# Reshaping a minibinder against a ketosteroid isomerase-like protein

A tryptophan presents its broad indole ring from a strand of our target, a ketosteroid isomerase-like protein from Bacillales. The surrounding site mixes aromatic, aliphatic and charged side chains, and a 91-residue minibinder meets it with its third and fourth helices and the loop between them.

Target sequence: MTNFETLSQYIDATNSHLFTNVQSFIHDNAVFLFQEKCYKGIQEIRDYFDNTWSLIKDEDYRIDNIQWLSILDESALCIYNYHWSGFYKGEKVSGSGKATNAFLKTDGCWKIIHEHLTPLN

Starting binder sequence: GEEDEELLAEARAEAEEVLEENADSDDSEEVVEQLEAVISKFVKKLGVDDVDDNFEDYFEIASHHGSDPISALSQMVDVVIRLMKRELEEQ

Predicted complex (target, then binder):
């Protein structure tokens, strides 16, 4: 599976709202950095996703404008725009930003080792 | 009623004033506390105690999804006003 396919399938997996579907795309030692919060390792990242889905119902997460800044044999780096929408207590909510993902090839599989989200104004 | 609509408009105006006064703030927790105080006051005045006035969980998620802090809080004010109005209509 290519790094392109890995990113696409990761995004599709997040839209299932089940971390068991997302877990296989995330390196055990991954670090996710969102503004003020840093989530280190699979359990903290799971807690983040589960909390998000408990508050934002039917979340739809889409990406566009993907730019691969580096693609090497066992590592890759990309940036993209993300757009999310969903429902908070029945009311429509949404947001957008820029993401950075770093990937490592571990045991023949591409896995996300880092994700950074920043807002768009 | 007309009185309820006036209170909803007042709630929005006070919340928007908090956002305007804090447009450049680096202390988002303080802004959240001020917004919660405004909303809690009007939840009580309107008798819509079932409306959750705790912004912090939503603000964390929206902010960390990449919304800038003021945009996230502005969206939450809109949501909470709609929740208060919906609760009044169901009473």
């Amino acid at each position: 599976m290519t790094n392109f396919e890995t990113l696409s399938q990761y995004i599709d997996a997040t839209n299932s709202h089940l971390f068991t579907n997302v877990q296989s795309f995330i390196h055990d030692n991954a670090v996710f950095l969102f503004q003020e919060k840093c989530y280190k390792g699979i359990q903290e990242i799971r807690d983040y996703f589960d909390n998000t889905w408990s508050l934002i119902k039917d979340e739809d997460y889409r990406i566009d404008n993907i730019q691969w800044l580096s693609i090497l044999d066992e590592s890759a780096l990309c940036i993209y725009n993300y757009h999310w929408s969903g429902f908070y207590k029945g009311e429509k909510v949404s947001g957008s930003g820029k993401a950075t993902n770093a990937f490592l090839k571990t045991d023949g599989c591409w896995k996300i080792i880092h994700e950074h989200l920043t807002p768009l104004n | 009623g007309e009185e309820d609509e006036e209170l909803l408009a007042e709630a929005r105006a006070e919340a928007e004033e908090v956002l305007e006064e804090n447009a450049d703030s680096d202390d988002s927790e303080e802004v959240v506390e001020q917004l919660e105080a405004v909303i809690s006051k009007f939840v009580k005045k309107l008798g819509v105690d079932d409306v959750d006035d705790n912004f912090e969980d939503y603000f964390e998620i929206a902010s960390h999804h990449g919304s800038d802090p003021i945009s996230a809080l502005s969206q939450m004010v809109d949501v909470v006003i709609r929740l208060m109005k919906r609760e009044l209509e169901e009473q």

Every structure and binding verdict here comes from computation, not experiment. Each step makes one or two swaps in the parent, the best binder so far, and compares the variant with it.

## Step 1: E60H

Binder Glu60, in helix 3, forms a salt bridge with target Lys37. Swapping it for histidine is predicted to be neutral, and the parent stays. His60 finds no lasting partner, which suggests that this salt bridge contributes little.

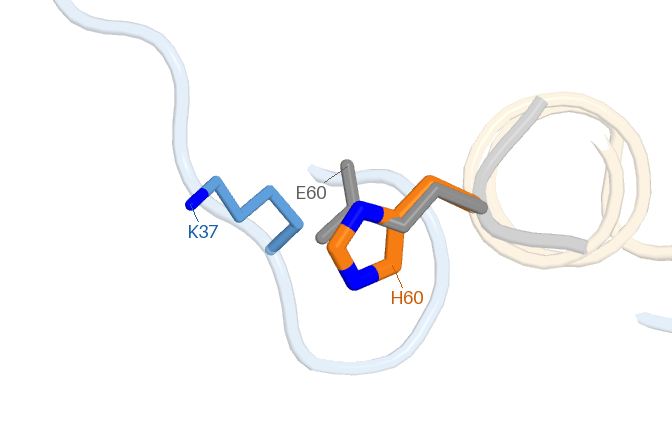
E60H beside target Lys37, with the old side chain gray, the new one orange and target residues blue. The close-ups each come from a single predicted structure, whose polar contacts are dashed; the text goes by what most predictions agree on, which may be fewer bonds.

## Step 2: V79E and R86Y

In binder helix 4, Val79 rests against target Glu91, while Arg86 pairs with that glutamate and hydrogen-bonds to the backbone of target Lys89. Predicted affinity is far lower after the swaps.

The variant cannot be placed reliably on the target. Plausibly, adding an acid near Glu91 while removing a positive partner turns attraction into repulsion.

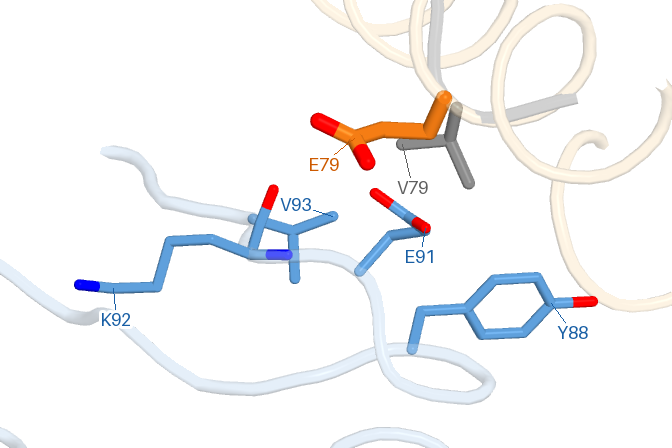
V79E laid onto the parent's pose, near target Tyr88, Glu91, Lys92 and Val93.

## Step 3: H64W and S67W

Binder His64, in helix 3, lies against target Phe34 and Lys37; Ser67, in the binder's loop, only grazes the area around target Trp84. The double tryptophan variant is inferior by the score.

Trp64 meets target Tyr48, Asn51 and Leu55, and Trp67 meets target Trp84 and Ser94, but binder Ile61 loses target Thr52. The bulky rings may gain their contacts by disturbing the helix's fit.

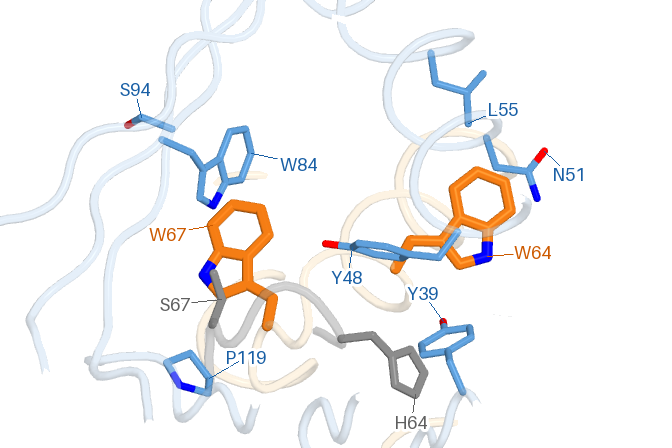
H64W and S67W near target Tyr48, Leu55 and Trp84, with the parent laid onto the new pose.

## Step 4: D57Y and V79T

Binder Asp57, in helix 3, brushes target Leu55, and binder Val79 contacts target Glu91. Together the swaps are predicted to be strongly deleterious. No dependable pose emerges, so contacts cannot tell us whether the larger ring or the more polar threonine is responsible.

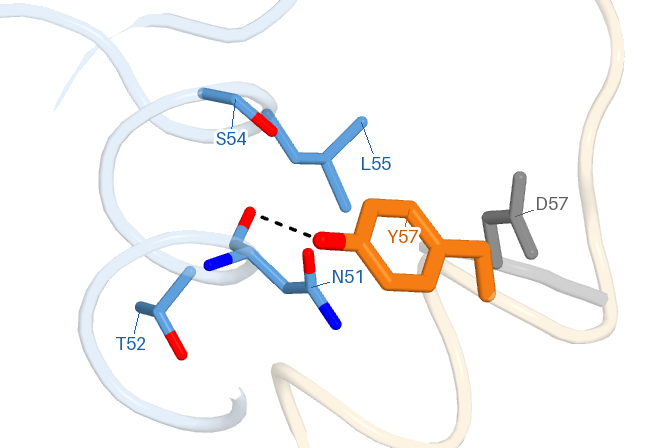
D57Y near target Asn51, Thr52, Ser54 and Leu55.

## Step 5: I61T

Binder Ile61 nestles against Thr52, Leu55 and Ile56 of the target. With threonine there, predicted affinity is about unchanged, and the parent is kept.

Thr61 retains only Ile56. Meanwhile binder His65 gains target Tyr61 and binder His64 loses target Phe34, so rearrangement along helix 3 may offset the smaller hydrophobic surface.

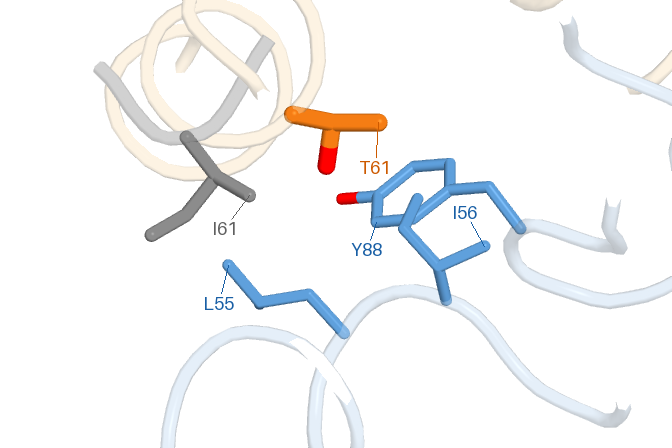
I61T near target Leu55, Ile56 and Tyr88, with the parent laid onto the new pose.

## Step 6: R82A and L83F

On binder helix 4, Arg82 makes a salt bridge to target Glu91, and Leu83 touches target Lys89 and Glu91. The variant is level with the parent by the score and is not adopted.

Ala82 and Phe83 preserve the packing, although the salt bridge disappears, as does a backbone hydrogen bond between binder Gly66 and target Tyr82. The charge of Arg82 therefore looks dispensable.

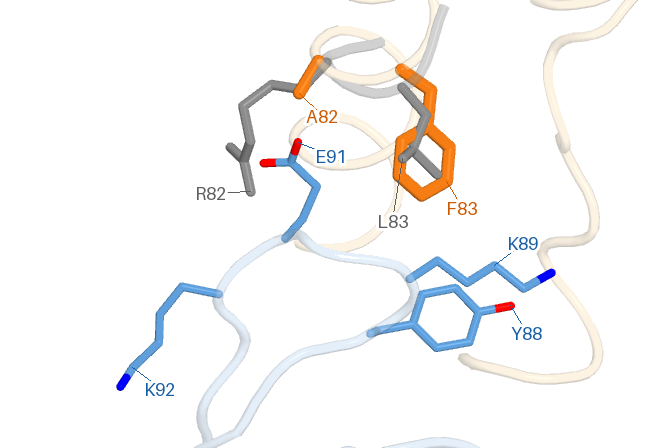
R82A and L83F near target Tyr88, Lys89, Glu91 and Lys92.

## Step 7: A62I and L83R

Binder Ala62, in helix 3, just reaches target Trp84, while binder Leu83 sits against target Lys89 and Glu91. This pair of swaps lowers predicted affinity and leaves the pose uncertain. Isoleucine might crowd the tryptophan, or arginine might be repelled by the lysine.

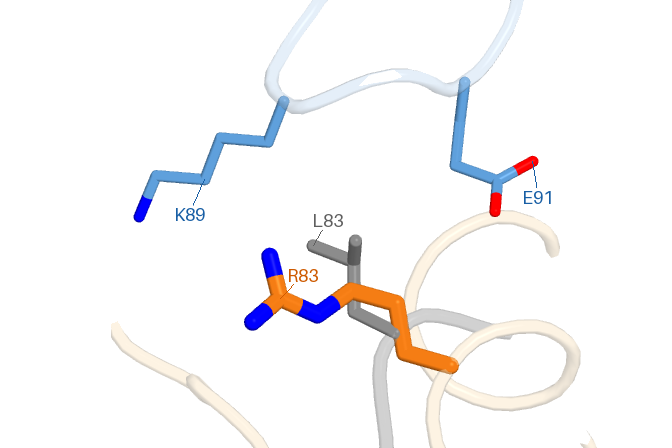
L83R beside target Lys89 and Glu91.

## Step 8: N54E and Q75K

Binder Asn54, in helix 3, skims target Tyr88. Binder Gln75, in helix 4, leans on target Val93 and hydrogen-bonds to the backbone of target Ser94. The combination is predicted to be deleterious.

Glu54 engages Tyr88 and forms a salt bridge with target Lys89, but binder Asp52 loses its own bridge to that lysine, and Lys75 keeps only glancing contacts. Trading bridges probably cannot make up for losing the glutamine's hold on the strand.

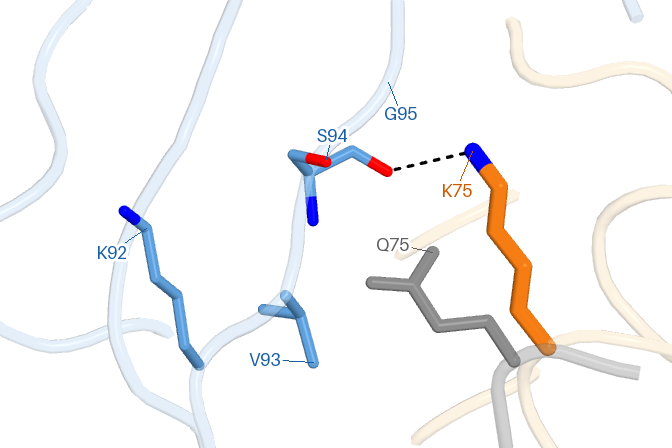
Q75K near target Lys92, Val93, Ser94 and Gly95.

## Step 9: R86Q

Binder Arg86 links to target Glu91 and the backbone of target Lys89. The glutamine variant is inferior by the score, with no trustworthy pose. Glutamine can donate hydrogen bonds but is shorter and uncharged, so this single swap suggests that reach, charge or both matter here.

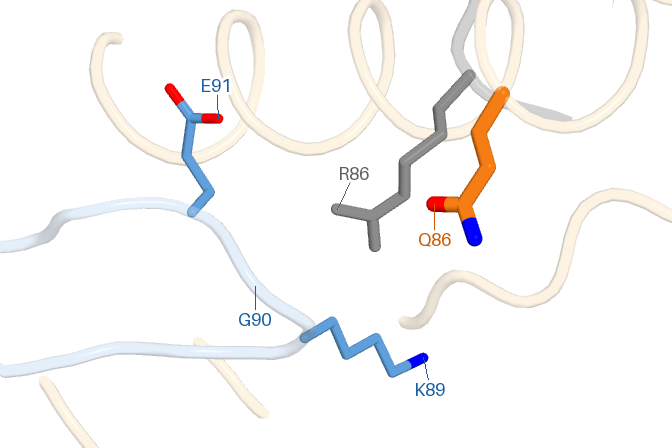
R86Q near target Lys89, Gly90 and Glu91.

## Step 10: H65K and S67M

At the end of helix 3, binder His65 hydrogen-bonds to target Tyr48, Glu59 and Tyr82 and touches target Thr52 and Trp84. Binder Ser67 hardly engages the target. Predicted affinity is higher with both swaps, and this variant becomes the parent.

Lys65 lies against target Tyr61, Tyr82, Trp84 and Leu117, with backbone hydrogen bonds to Tyr48 and Tyr82. Met67 covers target Trp84, Gly95 and Pro119. Long, flexible side chains seem to suit this aromatic surface, though neither swap can be credited alone.

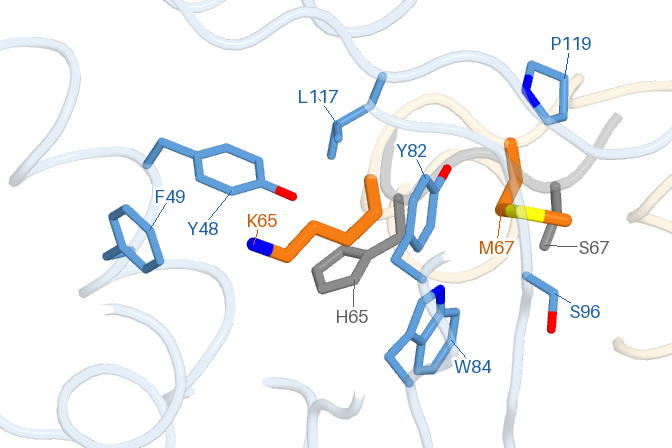
H65K and S67M among target Tyr48, Tyr82, Trp84, Leu117 and Pro119.

## Step 11: K65R and M76E

Binder Lys65 occupies that aromatic patch, and Met76, in binder helix 4, now touches target Val93. The variant is far inferior by the score, and its placement is unresolved. Arginine's broad tip may not fit where lysine does, or glutamate may bury a charge against a hydrophobic surface.

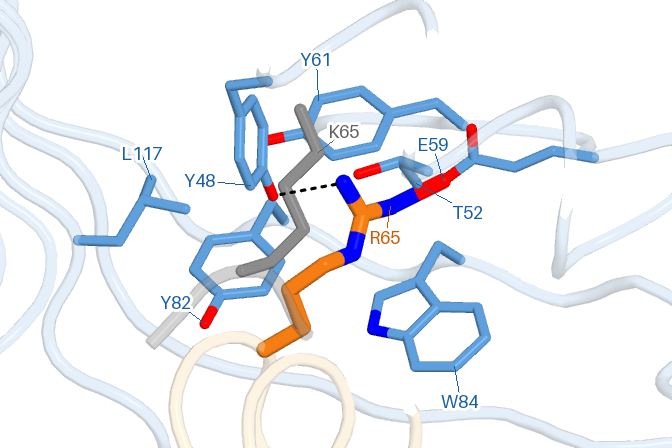
K65R among target Tyr48, Glu59, Tyr61, Tyr82 and Trp84.

## Step 12: Y58L and G66D

Binder Tyr58, in helix 3, contacts target Tyr88, while Gly66 in the binder's loop passes lightly over target Phe34, Gln35 and their neighbors. The swaps are predicted to be beneficial, and both are carried forward.

Leu58 still meets Tyr88, which now also hydrogen-bonds with binder Asn54. Asp66 settles against Gln35 and bonds to its backbone. The aspartate may anchor the loop, while the smaller leucine may make room around Tyr88.

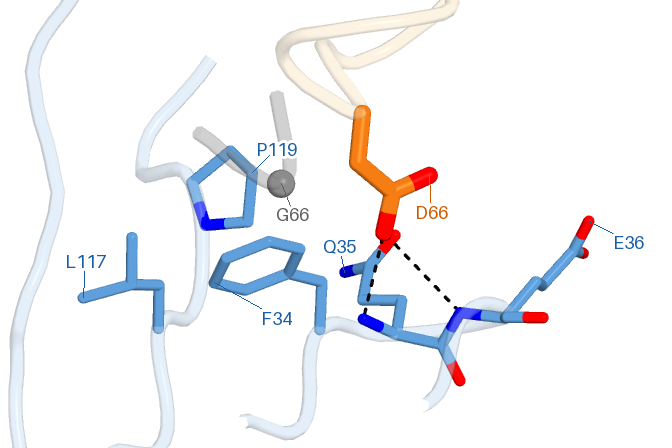
G66D near target Phe34, Gln35 and Glu36.

## Step 13: N54D

Binder Asn54 now hydrogen-bonds to target Tyr88 and Lys89. Aspartate in its place is superior by the score, giving a new parent.

Asp54 keeps the Tyr88 contacts and forms a salt bridge with Lys89. Elsewhere, binder Asp66 gains packing against target Phe34, and binder Arg86 against target Glu91. The likely advantage is a complementary charge added with almost no change of shape.

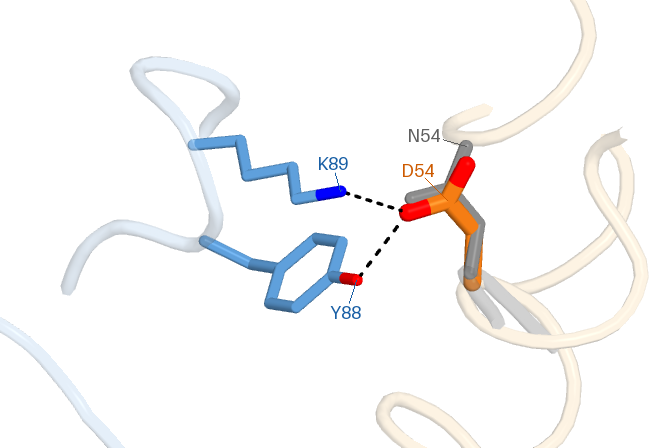
N54D beside target Tyr88 and Lys89.

## Step 14: D66G

Binder Asp66 touches target Phe34 and Gln35 and bonds to the latter's backbone. Restoring glycine makes predicted affinity much lower.

Gly66 merely brushes target Pro119 and Leu120, and contacts shift along helix 3, where binder His64 loses its bond to the backbone of target Tyr48. This isolated swap supports the idea that Asp66 holds the loop and adjoining helix in position.

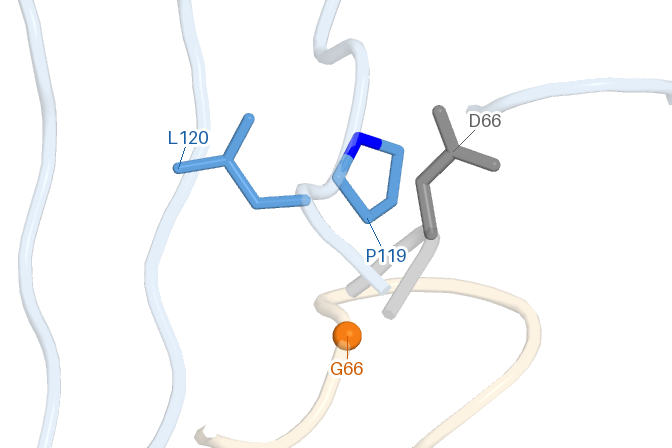
D66G near target Pro119 and Leu120, with the parent laid onto the new pose.

## Step 15: D57E and S71E

Binder Asp57 now hydrogen-bonds to and rests on target Tyr88; Ser71, in binder helix 4, scarcely reaches target Asn121. The pair of swaps is predicted to be severely deleterious.

Glu57 keeps the Tyr88 contacts and Glu71 has no stable partner, while binder His64 loses interactions with target Tyr48 and Asn51. The longer acid might displace helix 3, but local contacts do not explain so large a drop.

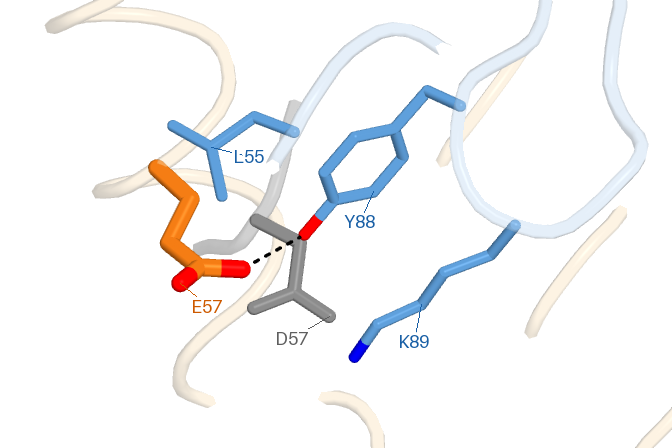
D57E near target Leu55, Tyr88 and Lys89.

## Step 16: S63L and D66G

Binder Ser63, in helix 3, grazes target Lys37, and binder Asp66 holds target Phe34 and Gln35. By the score, the variant is inferior.

Leu63 and Gly66 make only faint contacts, and binder His64 loses hydrogen bonds to target Tyr48 and Thr52. Removing the aspartate is again the probable cost, perhaps softened by a new backbone hydrogen bond between binder Met67 and Gln35.

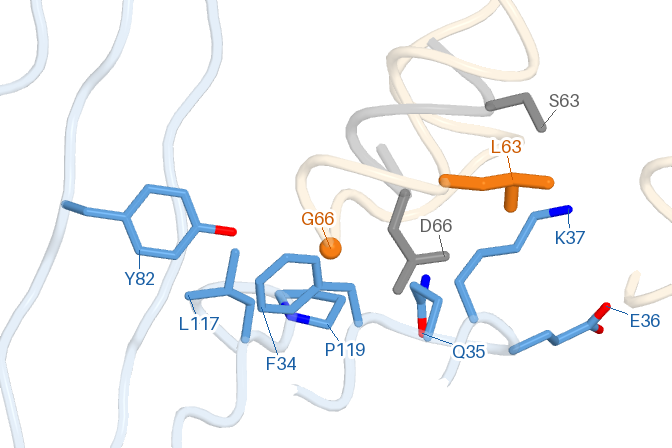
S63L and D66G near target Phe34, Gln35 and Lys37.

## Step 17: E60H and S74A

Binder Glu60 now lies against target Leu55, while Ser74 in binder helix 4 has no regular target partner. Predicted affinity is lower, so the parent stands.

His60 only skims Leu55, Ala74 stays unengaged, and binder His64 again has its contacts disturbed. E60H alone is neutral in step 1, so either the remodelled interface is more sensitive to it or S74A carries a cost of its own.

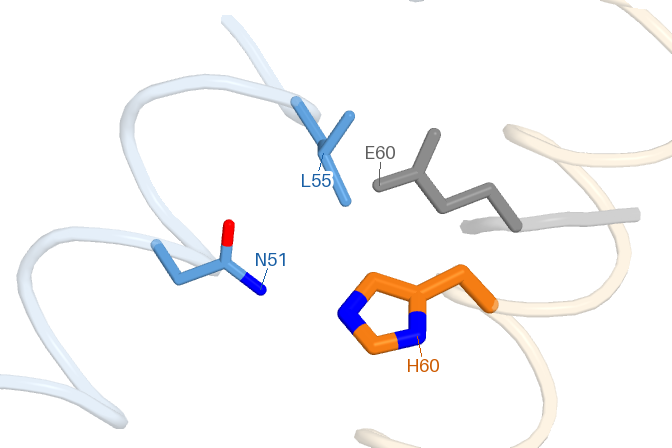
E60H near target Asn51 and Leu55.

## The resulting design

The best design is the variant from step 13, carrying N54D, Y58L, H65K, G66D and S67M. It is far superior to the start by the score, and its interface is modelled with confidence.

Final binder sequence: GEEDEELLAEARAEAEEVLEENADSDDSEEVVEQLEAVISKFVKKLGVDDVDDDFEDLFEIASHKDMDPISALSQMVDVVIRLMKRELEEQ

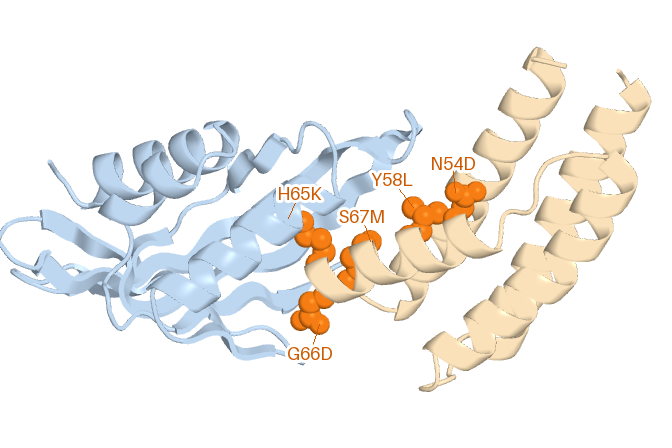
The final complex, with the target pale blue, the binder pale orange and side chains that differ from the start as orange spheres.

## What this target wants

The predictions most clearly favor aspartate at binder position 66, bonding to the backbone of target Gln35, and at 54, engaging target Tyr88 and Lys89. They also favor lysine at 65 together with methionine at 67, both flexible enough to lie against target Trp84; in the final model, Lys65 pairs with target Glu59 too.

Along binder helix 3, Asp57, Leu58 and Ile61 gather around target Tyr88, while His64 hydrogen-bonds to target Tyr48, Asn51 and Thr52. On binder helix 4, the predictions favor arginine at 86 facing target Glu91 and, less certainly, glutamine at 75 and hydrophobic side chains at 76, 79 and 83.

They disfavor glycine at binder position 66 and glutamine at 86. Paired swaps add more tentative warnings against tryptophans at 64 and 67, larger residues at 57, and new charges at 75, 76, 79 or 83.